Q: What surface of the target does the binder cover?

A: The target is an archaeal lipoate-protein ligase, or possibly one domain of it. The binder, a 94-residue minibinder, lies along a strand edge and its neighboring loops and reaches an acidic helix. Nothing here has been made or assayed; structures and binding effects alike are computed.

Q: Here is the target: MTGNARLKVPGGKMIEAEVELEGKLIRYVRITGDFYFHPEEELEELEETLKGAPIHALYELVEKFLKEKKVTLVGIDAKDIVKVILNAAGQRD

And the starting binder, our first incumbent: NLNPQYTPDFLRKIFKAAEAGDEEAAIAAGKAADVSEDEAKVLMHFFRKLRERGYSEEEAVNIGIGMDKPDWLRSPVQKKFKPIIDEVFAELAQ

Predicted complex (target, then binder):
Amino acid sequence: MTGNARLKVPGGKMIEAEVELEGKLIRYVRITGDFYFHPEEELEELEETLKGAPIHALYELVEKFLKEKKVTLVGIDAKDIVKVILNAAGQRD
Amino acid sequence: NLNPQYTPDFLRKIFKAAEAGDEEAAIAAGKAADVSEDEAKVLMHFFRKLRERGYSEEEAVNIGIGMDKPDWLRSPVQKKFKPIIDEVFAELAQ
Repeated sequence: MTGNARLKVPGGKMIEAEVELEGKLIRYVRITGDFYFHPEEELEELEETLKGAPIHALYELVEKFLKEKKVTLVGIDAKDIVKVILNAAGQRD
Repeated sequence: NLNPQYTPDFLRKIFKAAEAGDEEAAIAAGKAADVSEDEAKVLMHFFRKLRERGYSEEEAVNIGIGMDKPDWLRSPVQKKFKPIIDEVFAELAQ
């Protein structure tokens, strides 16, 4: 199952995700947009961390990753990352 | 981008704020353009560093337009300017 979604955050930036599921597990996710994700290299590490993870654990995993890696987001927040991935996966709008 | 926030007029205001070292002017320009305080500060300090490296207002404006494109995070523009962006975030964390 492959899906794509884009979210424009009011007063913020745009985020886009491409998601492939295998059953209820994330096979891969790719995230892009025009927001700031710092350190930038941690974005690929987030994508790697989510591989093999159950889609229902997404919010906890994203929040934990951002906190542990001390990621600074500008233009979006953690809930926007989760929302666009879920929309791409077709779980919820 | 159907509704870009980073118009040339906005970016010129940010560049002027960077020349003056005036974060309040950058925040005010951001508010008028529906750009958050944090985002306006990042952009102003990025433009300040571009200016320190000899970039003209026109060059900074063109770079800023590229930063508002949907694929910016994966773009050559982002990769080229990543070291400067990293410096901005390191300074703002202090």

Is binding preserved in the variant with D38A and D86E?

A: No, it's predicted to be reduced. Binder position 38, in helix 3, only grazes target Val74 either way. In helix 5, Glu86 keeps aspartate's hydrogen bond to target His38, but now sits near target Glu40 as well as Glu41. Binder Lys82 loses its salt bridge to Glu41. Crowding of negative charges may contribute, though neither substitution is isolated.

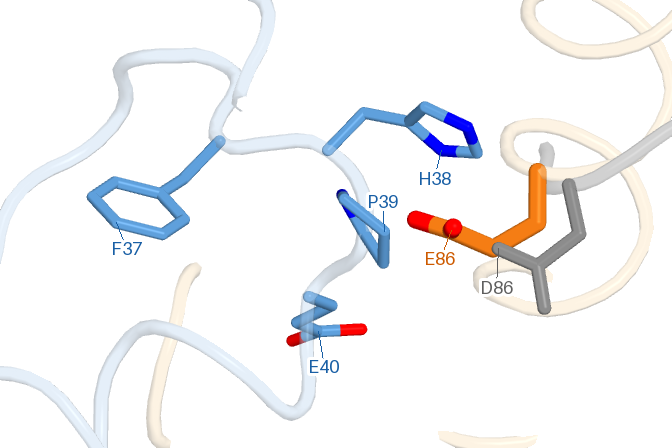
D86E beside target His38 and Glu40, with the old side chain gray, the new one orange and target residues blue. The close-ups each come from a single predicted structure, whose polar contacts are dashed; the discussion ignores those that don't recur across predictions.

Q: Relative to the incumbent, would R74Y with F89Y be expected to raise or lower binding?

A: Lower it sharply, most likely. The binder's loop residue Arg74 forms salt bridges with target Glu44 and Glu47 and hydrogen-bonds to the Ile31 backbone. Binder Phe89, in helix 5, nestles against target Tyr36, His38, Thr72 and Val74. The variant has no reliable placement, and either the lost charge or the added hydroxyl at 89 could be responsible.

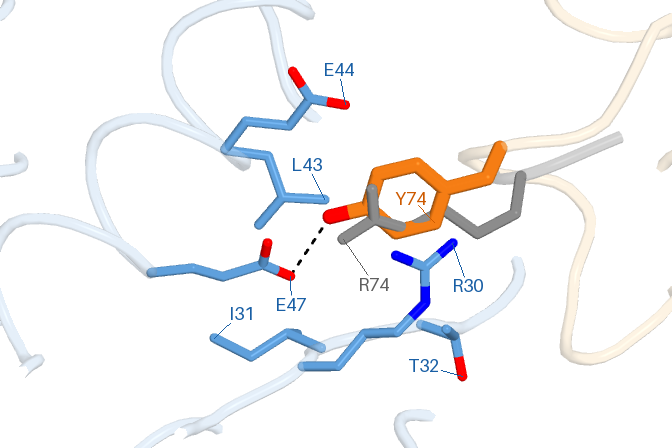
R74Y with target Arg30, Ile31, Glu44 and Glu47.

Q: What happens to binding with Q5W and Y6E?

A: It likely goes down. In the binder's opening loop, Gln5 hydrogen-bonds to target Lys8 and the Gly12 backbone, while Tyr6 brushes target Lys13 and Tyr36. Neither replacement holds a steady contact, so the lost hydrogen bonds are a plausible cause.

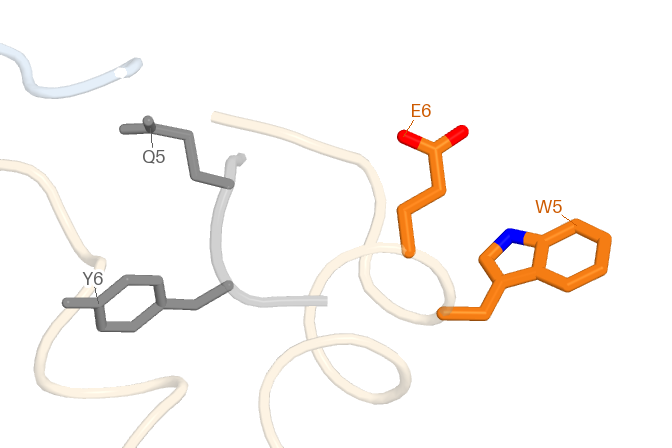
Q5W and Y6E, with the old binder laid onto the new pose and no target residue close enough to draw.

Q: Up, down, or flat: how do K69A and Q78F affect binding?

A: Up, by prediction, making this variant the incumbent. Binder loop position 69 hardly reaches the target either way. In helix 5, Phe78 rests against target Glu40 as glutamine did, perhaps covering its aliphatic stem better. Elsewhere, binder Asp34 gains a salt bridge to target Lys8 and binder Tyr6 a hydrogen bond to Tyr36, while some backbone bonds to target Gly33 disappear. The credit cannot be divided.

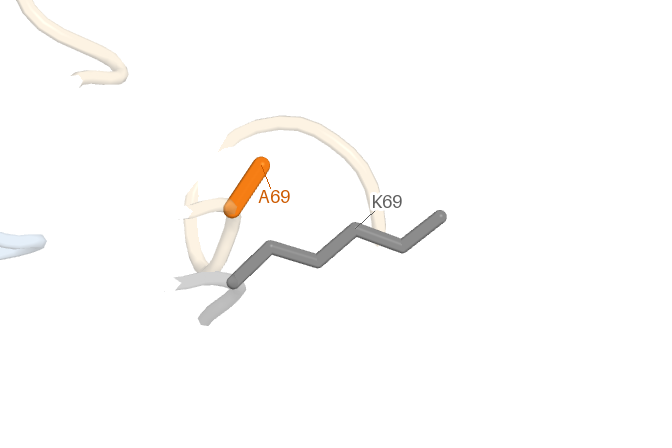
K69A, with no target residue near enough to show.

Q: Is binding gained or reduced with N1V and F89L?

A: Greatly reduced, in the prediction. Binder Asn1, at the chain's tip, hydrogen-bonds to target Asp34, which valine's side chain cannot do. Leucine at 89 stays hydrophobic but may fill the patch by target Tyr36 and His38 less well than a flat ring. No trustworthy complex emerges to tell these explanations apart.

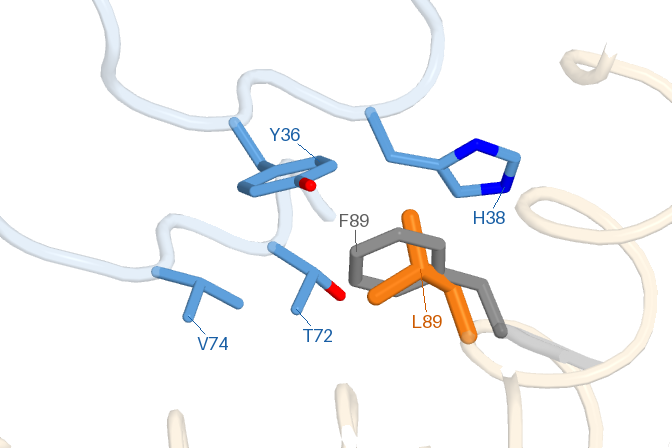
F89L among target Tyr36, His38, Thr72 and Val74.

Q: Should I expect Y6W with L43I to leave binding intact, or change it?

A: Expect a change, much for the worse. Tryptophan removes the hydroxyl of binder Tyr6, which hydrogen-bonds to target Tyr36. Binder Leu43 only skims that tyrosine, but a beta-branched isoleucine might disturb helix 3. The variant's position is uncertain, so both ideas are conjecture.

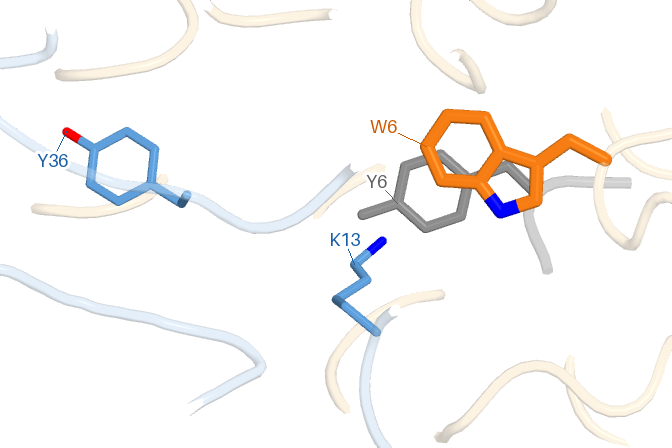
Y6W near target Lys13 and Tyr36.

Q: Is binding preserved in the A29L variant?

A: Yes, essentially preserved in the model, and the incumbent stays. Binder position 29, in helix 2, has no lasting target contact as either residue. Binder Tyr6 loses its hydrogen bond to target Tyr36, suggesting that bond is dispensable.

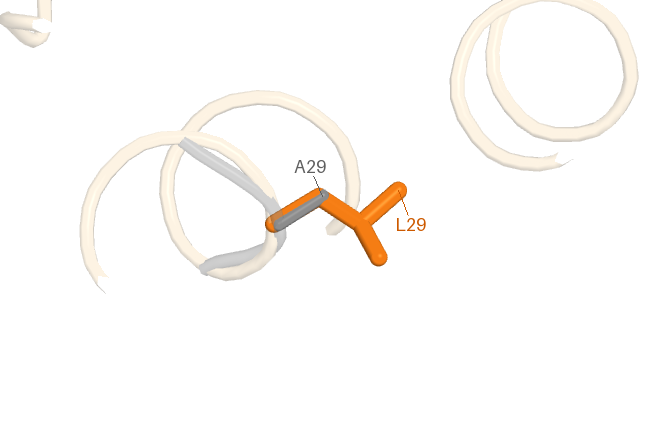
A29L, with no target residue within drawing range.

Q: Would R74E be expected to raise or lower binding?

A: Lower it steeply, most likely, with no dependable pose remaining. This lone substitution puts a negative charge where the binder's arginine pairs with target Glu44 and Glu47. Although target Arg30 is also close, the site appears to favor a cation.

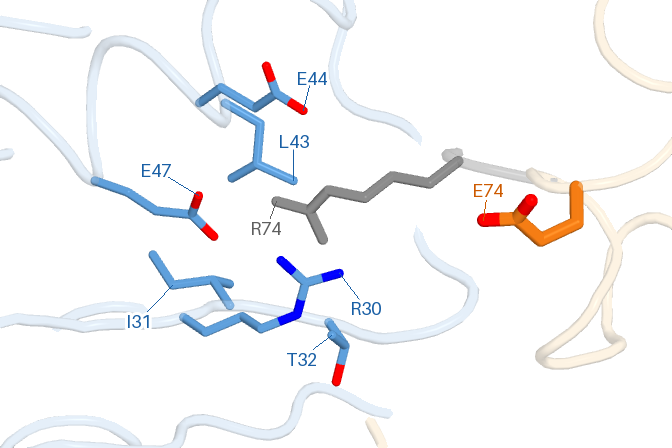
R74E laid onto the earlier design's pose, near target Arg30, Glu44 and Glu47.

Q: What happens to binding in the W72F variant?

A: It likely goes up, and this becomes the incumbent. In the binder loop, Phe72 keeps tryptophan's backbone hydrogen bond to target Gly33 and its packing against Asp34 and Tyr36, giving up a bond to the Phe35 backbone. Binder Pro70 replaces Asp71 in backbone bonding to Gly33, and binder Leu73 reaches target Glu40. The smaller ring may let the loop settle better.

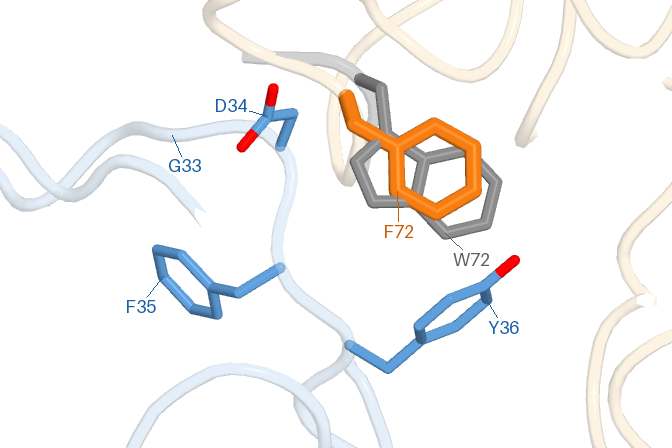
W72F against target Gly33, Asp34, Phe35 and Tyr36.

Q: Up, down, or flat for D71E with F72K?

A: Down, as computed. In that same binder loop, Glu71 retains contact with target Thr32 and adds a salt bridge to Arg30. Lys72 keeps the backbone bond and packing, but brings positive charge near target Lys13. That repulsion, or losing the ring, may outweigh the new bridge.

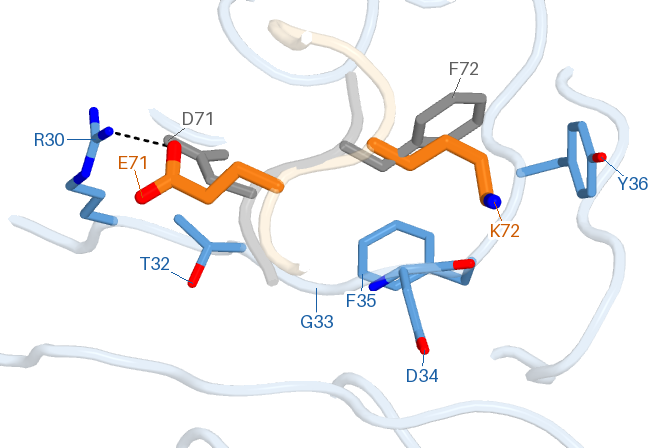
F72K and D71E with target Arg30, Thr32, Asp34 and Tyr36.

Q: Is binding gained or reduced with E39S and D71G?

A: The prediction is heavily reduced, with no credible docking. Binder Glu39, in helix 3, forms a salt bridge with target Lys13 and touches Val74; serine is short and neutral. Glycine at 71 removes the side chain lying against target Thr32 and may loosen the loop. Either could matter.

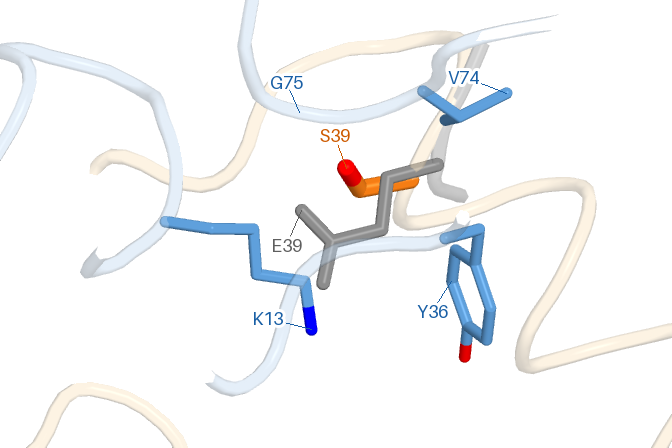
E39S near target Lys13, Tyr36 and Val74.

Q: Should I expect E39R with F78W to leave binding intact, or change it?

A: Expect it to become far worse. Arginine at binder position 39 would face target Lys13 with a like charge, and tryptophan at 78 adds bulk against target Glu40. The complex is too uncertain to read, but this and the serine variant both fit a need for an acid at 39.

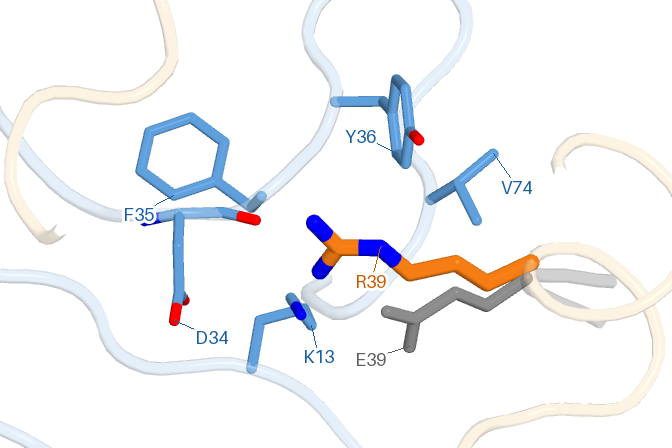
E39R laid onto the earlier design's pose, near target Lys13, Tyr36 and Val74.

Q: Is binding preserved in the A69G variant?

A: No, modelled binding is reduced. Both residues make only glancing contact with target Gly33 and Asp34. However, binder Met67 leaves target Tyr36, and backbone bonding to Gly33 shifts from binder Pro70 to Asp71. Glycine's flexibility may unsettle the loop.

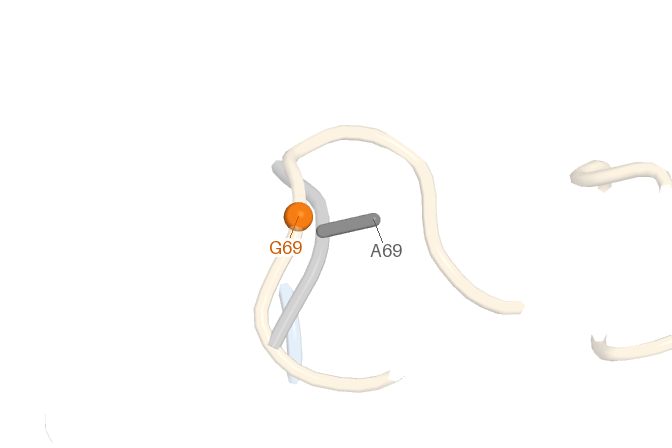
A69G, with no target residue close enough to appear.

Q: Is D71E with R74Y predicted to raise or lower binding?

A: Lower it considerably, most likely, leaving no convincing arrangement on the target. The variant lengthens the binder's acid beside target Thr32 and removes the cation facing Glu44 and Glu47. Since Glu71 appears in an earlier variant that still docks, losing Arg74 is the likelier cause.

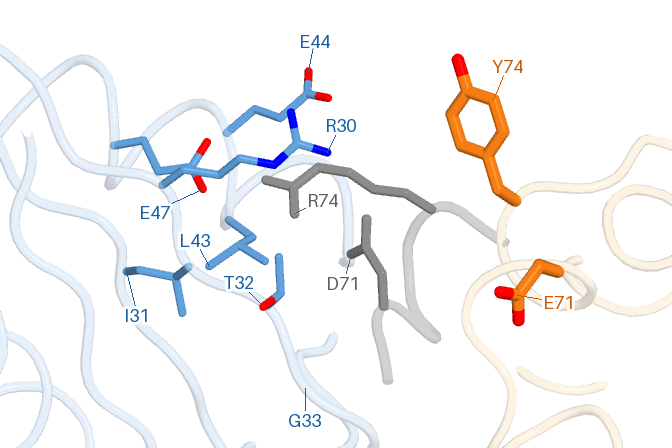
R74Y and D71E laid onto the earlier design's pose, near target Arg30, Thr32, Glu44 and Glu47.

Q: What happens to binding with V35Q and D68E?

A: It likely goes up by a wide margin, giving a new incumbent. Both are binder loop positions. Val35 grazes target Gly11, and glutamine extends that light contact to Gly12 and Lys13. Glu68 loses aspartate's salt bridge to target Lys13 and stays near the like-charged Asp34. These contacts explain little. The gain may be indirect: binder Asp34 adds a backbone hydrogen bond with target Gly12, and binder Ile85 meets target Tyr36.

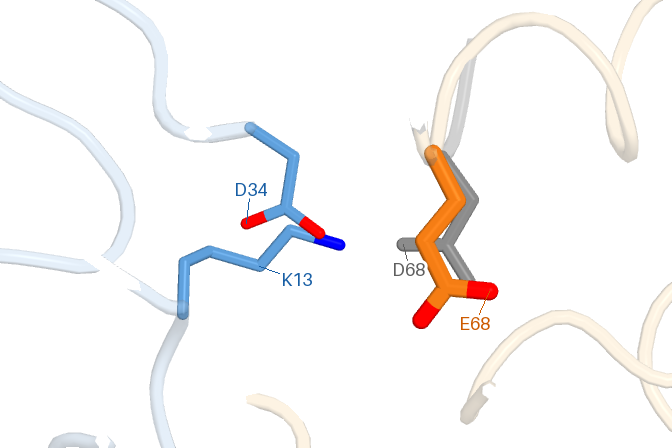
D68E with target Lys13 and Asp34.

Q: Up, down, or flat for F72N with R74I?

A: Far down, by prediction, and no pose can be trusted. The binder loop loses both its ring against target Tyr36 and its salt bridge to target Glu47. A small amide and a hydrophobic branch seem poor replacements, though their effects are not separated.

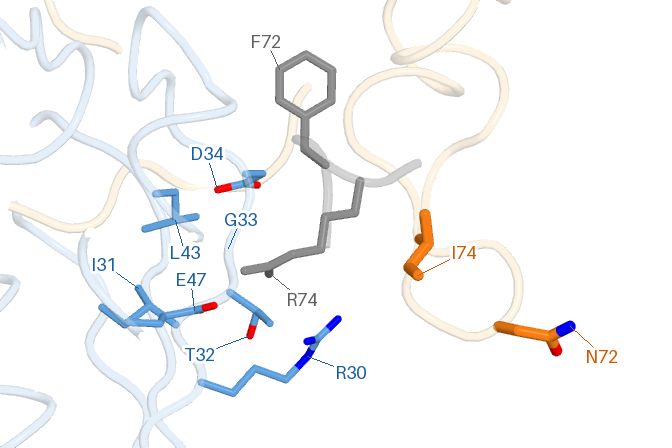
R74I and F72N laid onto the earlier design's pose, near target Arg30, Gly33, Asp34 and Glu47.

Q: Which design comes out best overall?

A: The one carrying V35Q, D68E, K69A, W72F and Q78F. It is predicted to bind far better than the start, with a confidently modelled interface.

Its sequence: NLNPQYTPDFLRKIFKAAEAGDEEAAIAAGKAADQSEDEAKVLMHFFRKLRERGYSEEEAVNIGIGMEAPDFLRSPVFKKFKPIIDEVFAELAQ

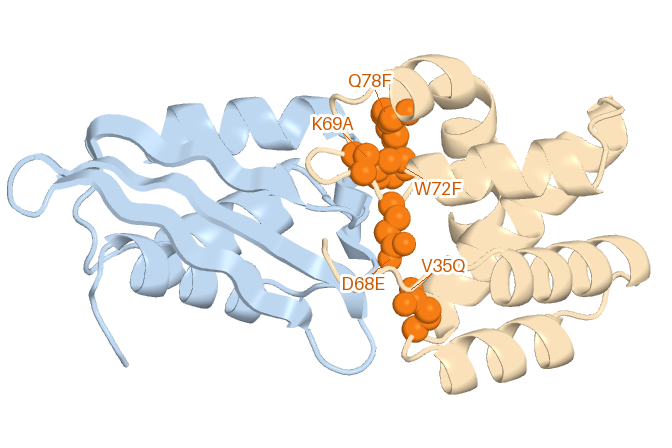
The final complex, target pale blue and binder pale orange, with side chains that differ from the start as orange spheres.

Q: What does this target want from a binder?

A: The predictions favor a binder loop, positions 70 to 74, that pairs its backbone with target Gly33. It carries phenylalanine at 72 against target Tyr36 and arginine at 74 reaching target Glu47, and does better with alanine than glycine at 69. Single substitutions support these side-chain choices.

With less certainty, they favor binder acids at 39 and 34, facing target Lys13 and Lys8, and phenylalanine at 89 against target Tyr36, His38, Thr72 and Val74. Binder Phe78 and Lys82 cover target Glu40, with the lysine also pairing with Glu41. Gln35 and Glu68 are supported only as a pair.

Above all, the predictions argue against replacing Arg74. They also discourage changing Glu39 or Phe89, placing positive charge near target Lys13, and extending an acid toward target Glu40, though those warnings rest on paired substitutions.